# Side chains along the strand edge of PqqD

The binder covered an exposed strand edge of PqqD, the pyrroloquinoline quinone biosynthesis peptide chaperone from Alphaproteobacteria, along with the neighbouring sheet face, loops and helices. It was an 85-residue minibinder whose third strand paired with the target's edge while its first helix lay across the sheet.

Target sequence: MKDRILISEESVPKFSSHVKLEFNKQREQWVVLAPEKLMVPDETSVAILKFCDGKSTIRSIIDKLTAQYKAKREVISRDVTGLIQDLADKGFMVTVNEGQD

Starting binder: PSIREQIRDTRFQVVALAEILLKRMGGLSEITFRIPVKGLPEPVAVRVRIGPRSAEVSMNRPPSKEVKLEVYRSVLREAKRRLGL

Structure prediction before any mutation:
Amino acid sequence: MKDRILISEESVPKFSSHVKLEFNKQREQWVVLAPEKLMVPDETSVAILKFCDGKSTIRSIIDKLTAQYKAKREVISRDVTGLIQDLADKGFMVTVNEGQD
Amino acid sequence: PSIREQIRDTRFQVVALAEILLKRMGGLSEITFRIPVKGLPEPVAVRVRIGPRSAEVSMNRPPSKEVKLEVYRSVLREAKRRLGL
């Protein structure tokens, strides 16, 4: 059964097994690499993606970023959740609890 | 450089030029290139999408790393041609 992964503050995100976040030294840019796709995220997306290690809840990620940046928590929450949901929809991201496969 | 490195570098160049091209085309967010390849019954599609948080490039059904590289190089040539480079 191929159900959409729904992202919430309780979710613990990590990259899918064939996807990685990598720093390209020649281009001095972070990239998300998948077999048939390359994504070049902006700086704020990179800050979020660095926490997607399969050990941190989205709530924890939001709290850490709120402490680090001068933005309202609700703005950061929308940005984090939206990015991770988009990547989950694209197959780049999974959650630990749903990723028991 | 290895074929993997050449693919990676060529994809970066495609993203960079396609972003410029899309801005010149009135700020469109997506363009698809369809590249004929010898020995394949249908052109290979390369999609470049520029979103608010990322630029993405993807290719459908490439049969090999060599074909993948050739297709990205063809896209790069076409993007350069449209930009007058």

Every structure and binding outcome here came from computation, with nothing measured. Each mutant was made from, and compared with, the baseline, meaning the best design up to that point.

## The paired strand and the helix beside it

F12Y/E56H ranked lower than the starting design. Binder F12 had rested against target N24, R27, Q29 and V31, while binder E56 lay against target M39 and formed a salt bridge with K90. The mutant could not be placed reliably, and neither swap could be blamed individually.

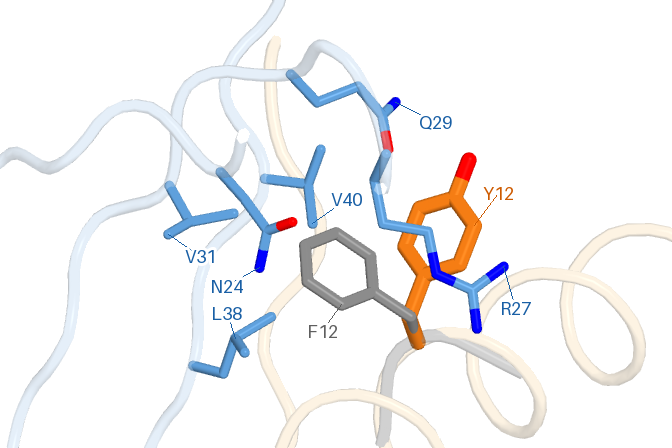
F12Y laid onto the earlier pose near target N24, R27, Q29 and V31, with the old side chain gray, the new one orange and target residues blue. The close-ups each come from a single predicted structure, whose polar contacts are dashed; the description keeps to bonds found in a majority of the models.

A55K brought a large predicted gain and became the baseline. Alanine and lysine made the same backbone hydrogen bond from the binder's third strand to target V40. The lysine side chain found no steady partner, so its contacts did not explain the gain.

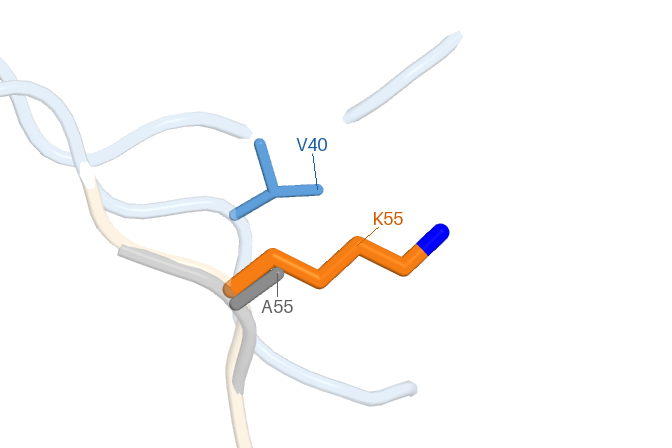
A55K beside target V40.

With V57P, computed binding went down sharply. Binder V57 had both touched target L38 and hydrogen-bonded to its backbone, whereas the mutant had no dependable pose. Proline lacks an amide hydrogen and fits poorly in a strand, so it probably disrupted the pairing.

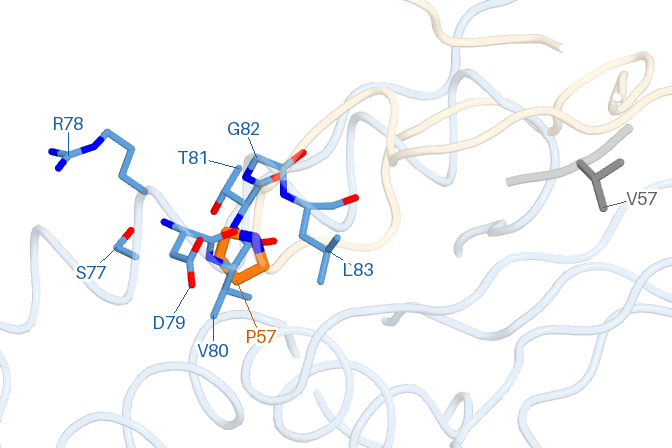
V57P laid onto the earlier pose, with target residues S77 through L83 drawn.

F12Y/E56A gave a predicted loss. On the binder's first helix, tyrosine kept target N24, R27, V31 and V40 but lost the baseline's contact with L38. On the strand, alanine still touched target M39 but gave up the salt bridge to K90, and binder R8 also ended up near the like-charged target K20. Either poorer aromatic packing or the missing charge pair could have been responsible.

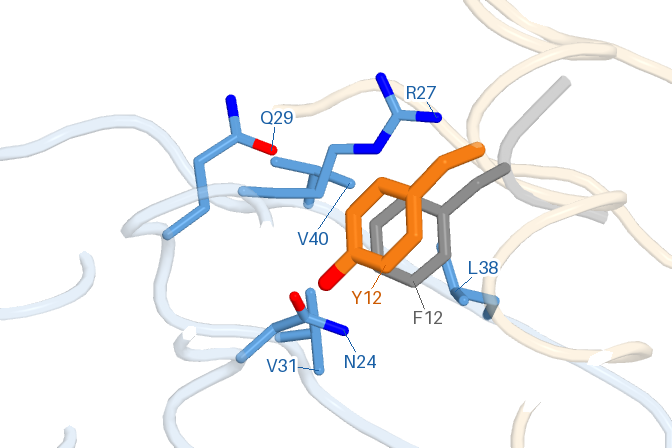
F12Y among target N24, R27, V31, L38 and V40.

## The third strand and its flanking loops

R61E/A79L left the ranking about where it was, and the baseline stayed. Binder R61, in a loop, had only grazed target E36, and glutamate made no lasting contact there. Position 79, on the binder's second helix, was off the interface with either side chain.

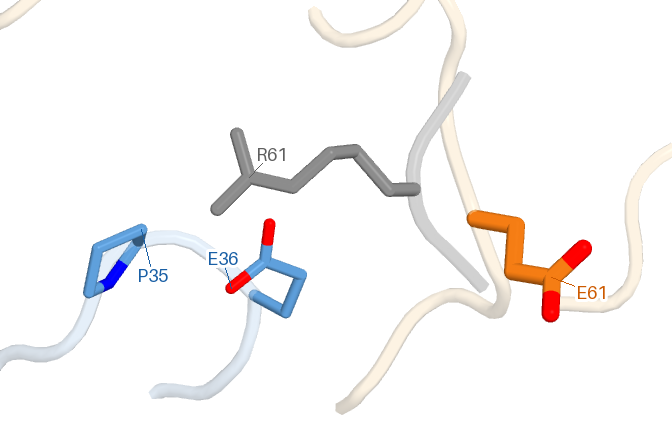
R61E near target P35 and E36.

S54Y made no real difference to computed binding and was not kept. Serine, on the third strand, had touched target M39, and tyrosine added P41, L83, L87 and K90, plus a hydrogen bond to D86. Next door, however, binder R53 came against target G82 and lost its hydrogen bond to S45 and its salt bridge to D79. What the ring gained may have been cancelled by what its neighbour lost.

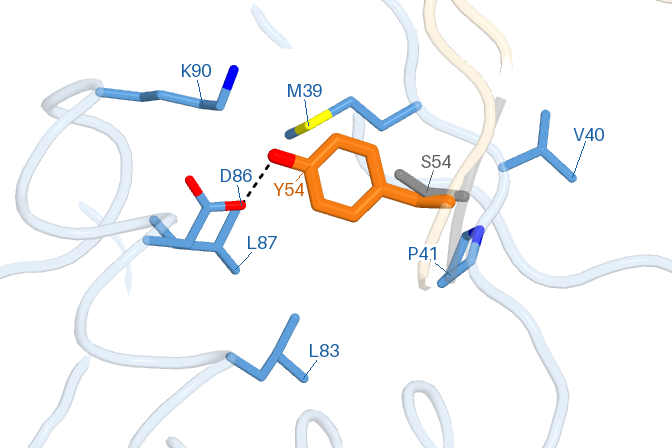
S54Y with target M39, P41, L83, D86, L87 and K90.

K55Q/E56D ranked far lower. The old pair had supplied the backbone bond to target V40, packing against M39 and the salt bridge to K90, and the mutant yielded no trustworthy pose. Glutamate's extra reach or lysine's charge may have mattered, but the paired swaps could not separate the two.

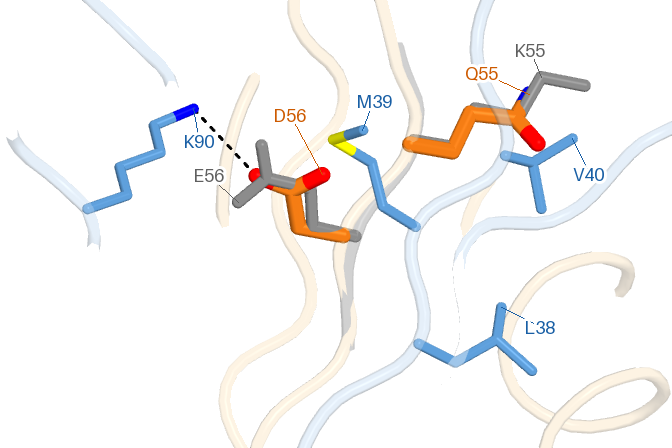
K55Q and E56D with target L38, M39, V40 and K90.

R61Y ranked level with the baseline and was set aside. The arginine's faint brush with target E36 disappeared, and tyrosine settled on nothing. As with glutamate earlier, this loop position appeared to contribute little.

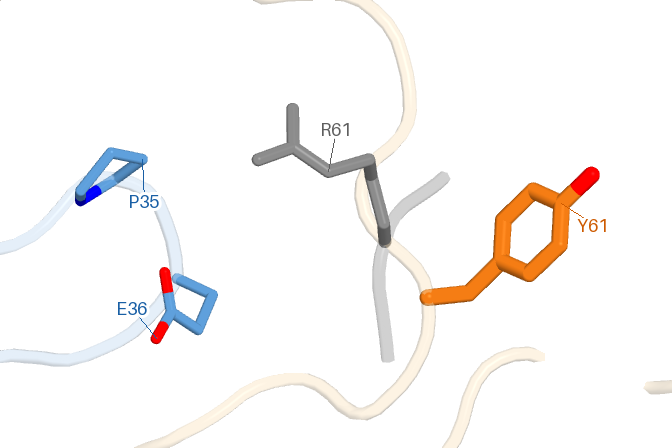
R61Y near target P35 and E36.

Computed binding went down with R53Q. In the baseline, this loop arginine formed salt bridges with target D42 and D79 and hydrogen bonds with T44 and S45. Glutamine retained only the backbone bond to D42, and binder E56 now sat near the like-charged target D86. This acidic patch seemed to favor a long, positive side chain over a neutral amide.

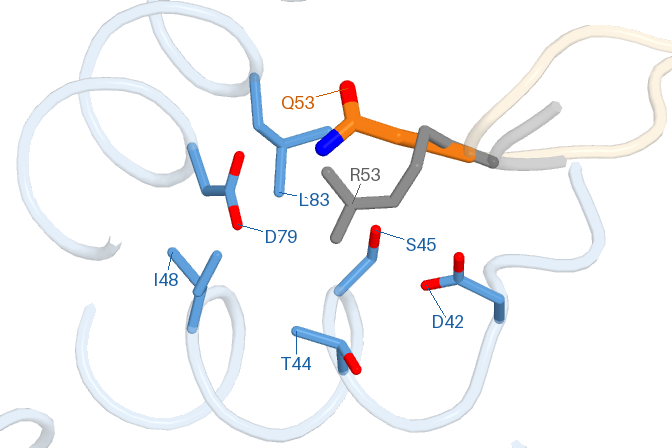
R53Q with target D42, T44, S45 and D79.

## The first helix on the sheet face

F12R produced a large predicted loss. Phenylalanine had spanned target N24, R27, V31, L38 and V40, but arginine touched only R27, placing positive charge beside positive charge. Lost hydrophobic packing and repulsion probably both contributed.

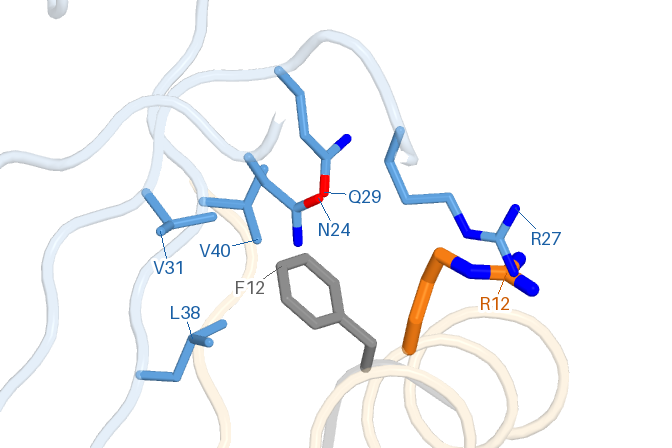
F12R among target N24, R27, V31, L38 and V40.

R11Q ranked far higher and was carried forward. Glutamine stayed against target L38 but dropped the arginine's hydrogen bonds to the backbone of A34 and K37. Elsewhere, binder K68 gained a salt bridge with target E36. A smaller, neutral residue may have let the binder seat better, a reminder that hydrogen bonds in a model are not always worth preserving.

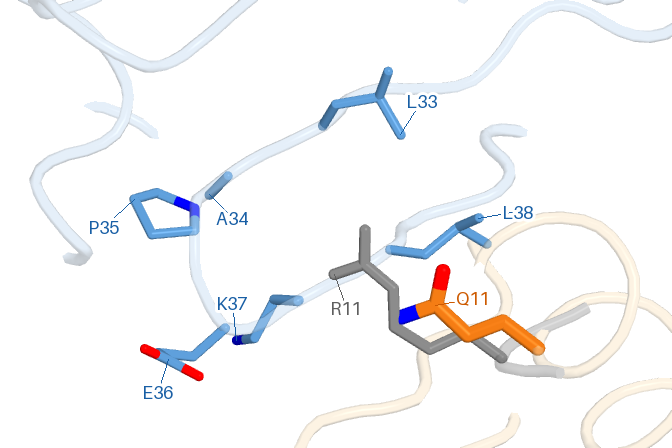
R11Q beside target residues L33 through L38.

## Across the strand and helix contacts

K55V ranked lower than this new baseline. The backbone bond to target V40 survived, but binder K68 lost its salt bridge to target E36. Binder R53 also lost its salt bridge to target D42 and hydrogen bond to S45, while gaining a bond to the backbone of D79. Valine usually suits strands, so the cost may have come through these indirect shifts.

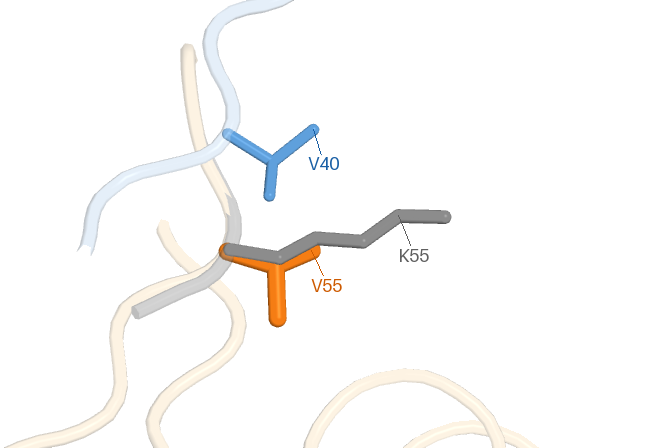
K55V beside target V40.

K55F sent computed binding down steeply. Again the bond to target V40 held while other contacts went: binder D9 with target R27, binder K68 with target E36, and the packing of binder V57 against target L38. Position 55 seemed to influence how the whole binder sat, although its own contacts did not show why lysine was preferred.

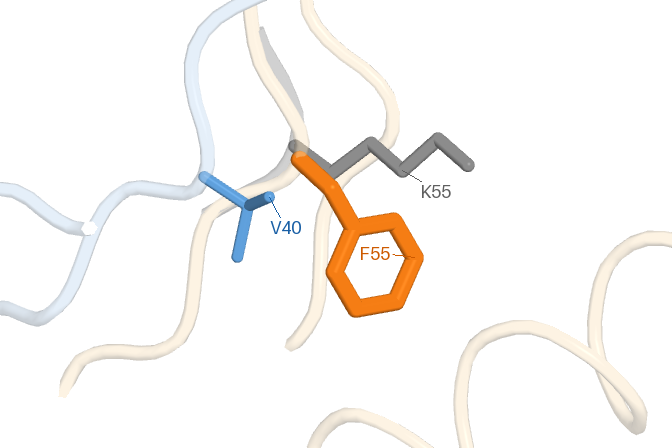
K55F beside target V40.

R8I/S54M gave a predicted gain, and both swaps entered the baseline. On the helix, isoleucine kept the contacts with target L33 and L38 but lost the salt bridge to E22. Binder R4 took over that bridge, though close to the positive target K20, and binder D9 gained a hydrogen bond to target Q26. On the strand, methionine reached beyond target M39 to P41 and L87. A flexible nonpolar chain plausibly suited that greasy patch, but neither swap was tested alone.

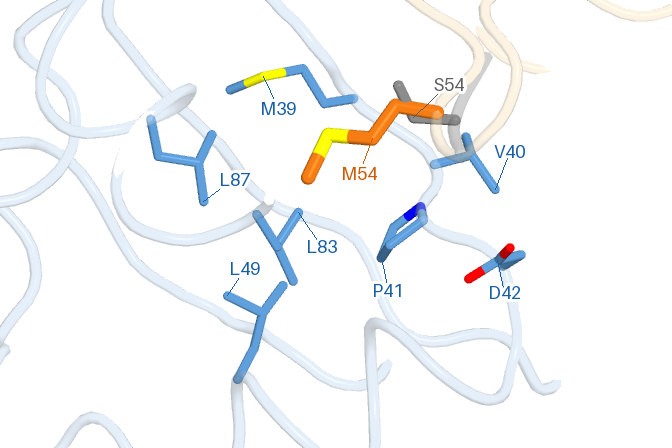
S54M with target M39, P41, L83 and L87.

Computed binding held steady with D9N, which was not retained. Asparagine kept this helix position's hydrogen bond to target Q26, and a hydrogen bond involving backbone replaced the salt bridge to R27. The negative charge therefore looked dispensable.

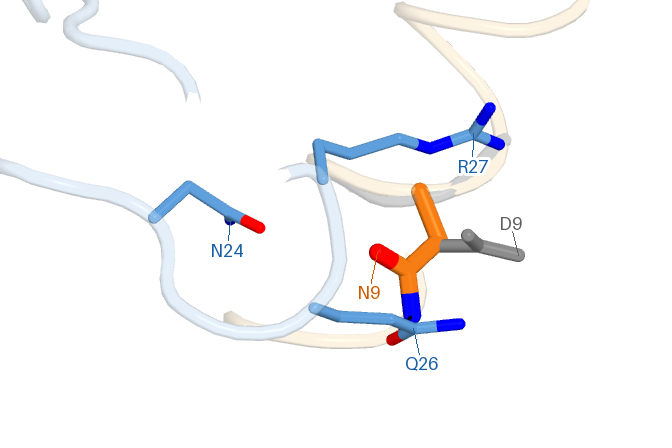
D9N near target N24, Q26 and R27.

## Around target E36 and L38

P62S ranked about the same, so proline stayed. Both residues leaned on target E36 from the loop after the binder's third strand, and serine added a hydrogen bond to it. That bond may have been worth little in competition with water.

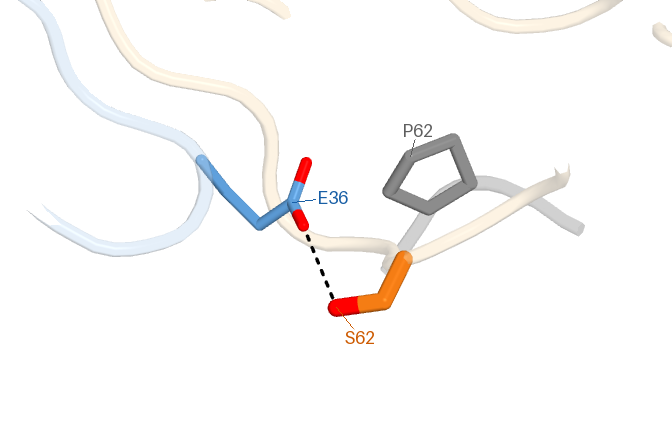
P62S beside target E36.

For V57W, the predicted loss was large. Tryptophan preserved the backbone bond to target L38 but lost valine's packing against it. Taken with the proline result, this suggested that the position needed both a normal strand backbone and a compact side chain.

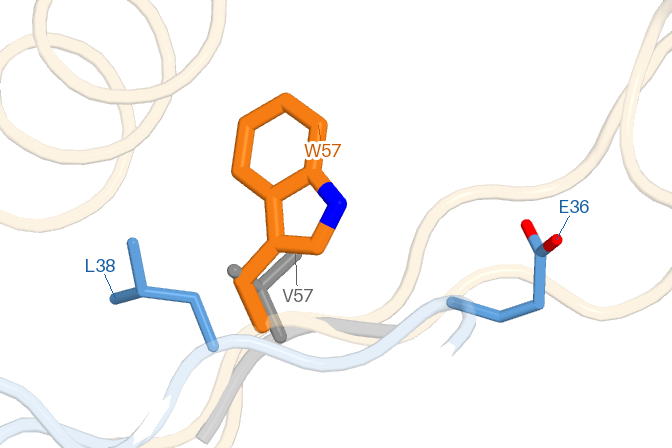
V57W with target E36 and L38.

P62K/Y72R ranked lower. Lysine touched target E36 as proline had, without forming a salt bridge. On the binder's second helix, Y72 had made only marginal contact with target E36, and arginine made no steady contact at all. These small changes did not explain the loss or show which swap caused it.

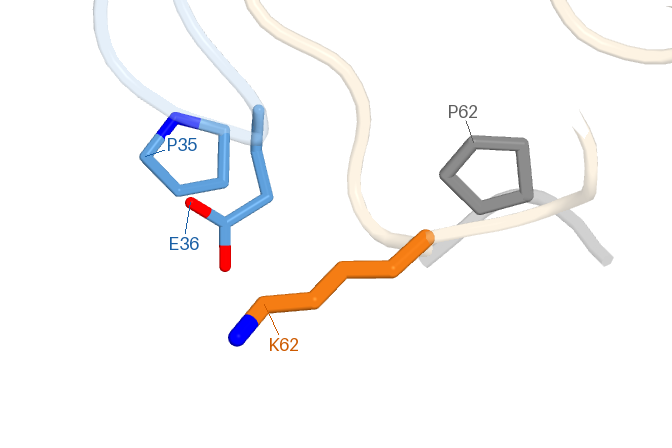
P62K near target P35 and E36, with the old binder laid onto the new pose.

## The interface as a whole

The best design carried R8I/R11Q/S54M/A55K. It ranked far higher than the start, and its interface was predicted with confidence.

Final binder: PSIREQIIDTQFQVVALAEILLKRMGGLSEITFRIPVKGLPEPVAVRVRIGPRMKEVSMNRPPSKEVKLEVYRSVLREAKRRLGL

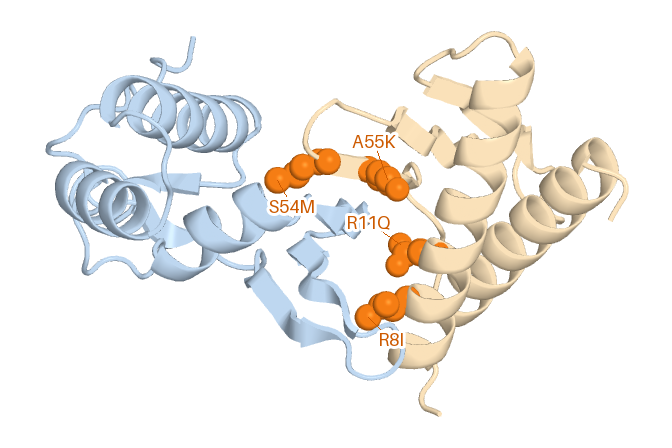
The final complex, with the target pale blue, the binder pale orange and side chains that differ from the start as orange spheres.

The predictions favored an intact backbone pairing, running from binder R53, K55, V57 and M59 to target D42, V40, L38 and E36, respectively. Along the binder, they preferred arginine at 53 for the polar, acidic patch, lysine at 55 for reasons the contacts left open, and compact valine at 57. Binder E56, facing target K37 and K90, also looked worth keeping, although it was only ever changed alongside another residue.

On the binder's helix, the models favored phenylalanine at 12 and neutral glutamine over arginine at 11. Nonpolar I8 and M54 were supported as a pair, while binder positions 9 and 61, and serine at 62, offered some freedom. The predictions argued against proline or a bulky ring at 57, hydrophobic replacements at 55, a positive charge at 12 beside target R27, and removing the charge at 53.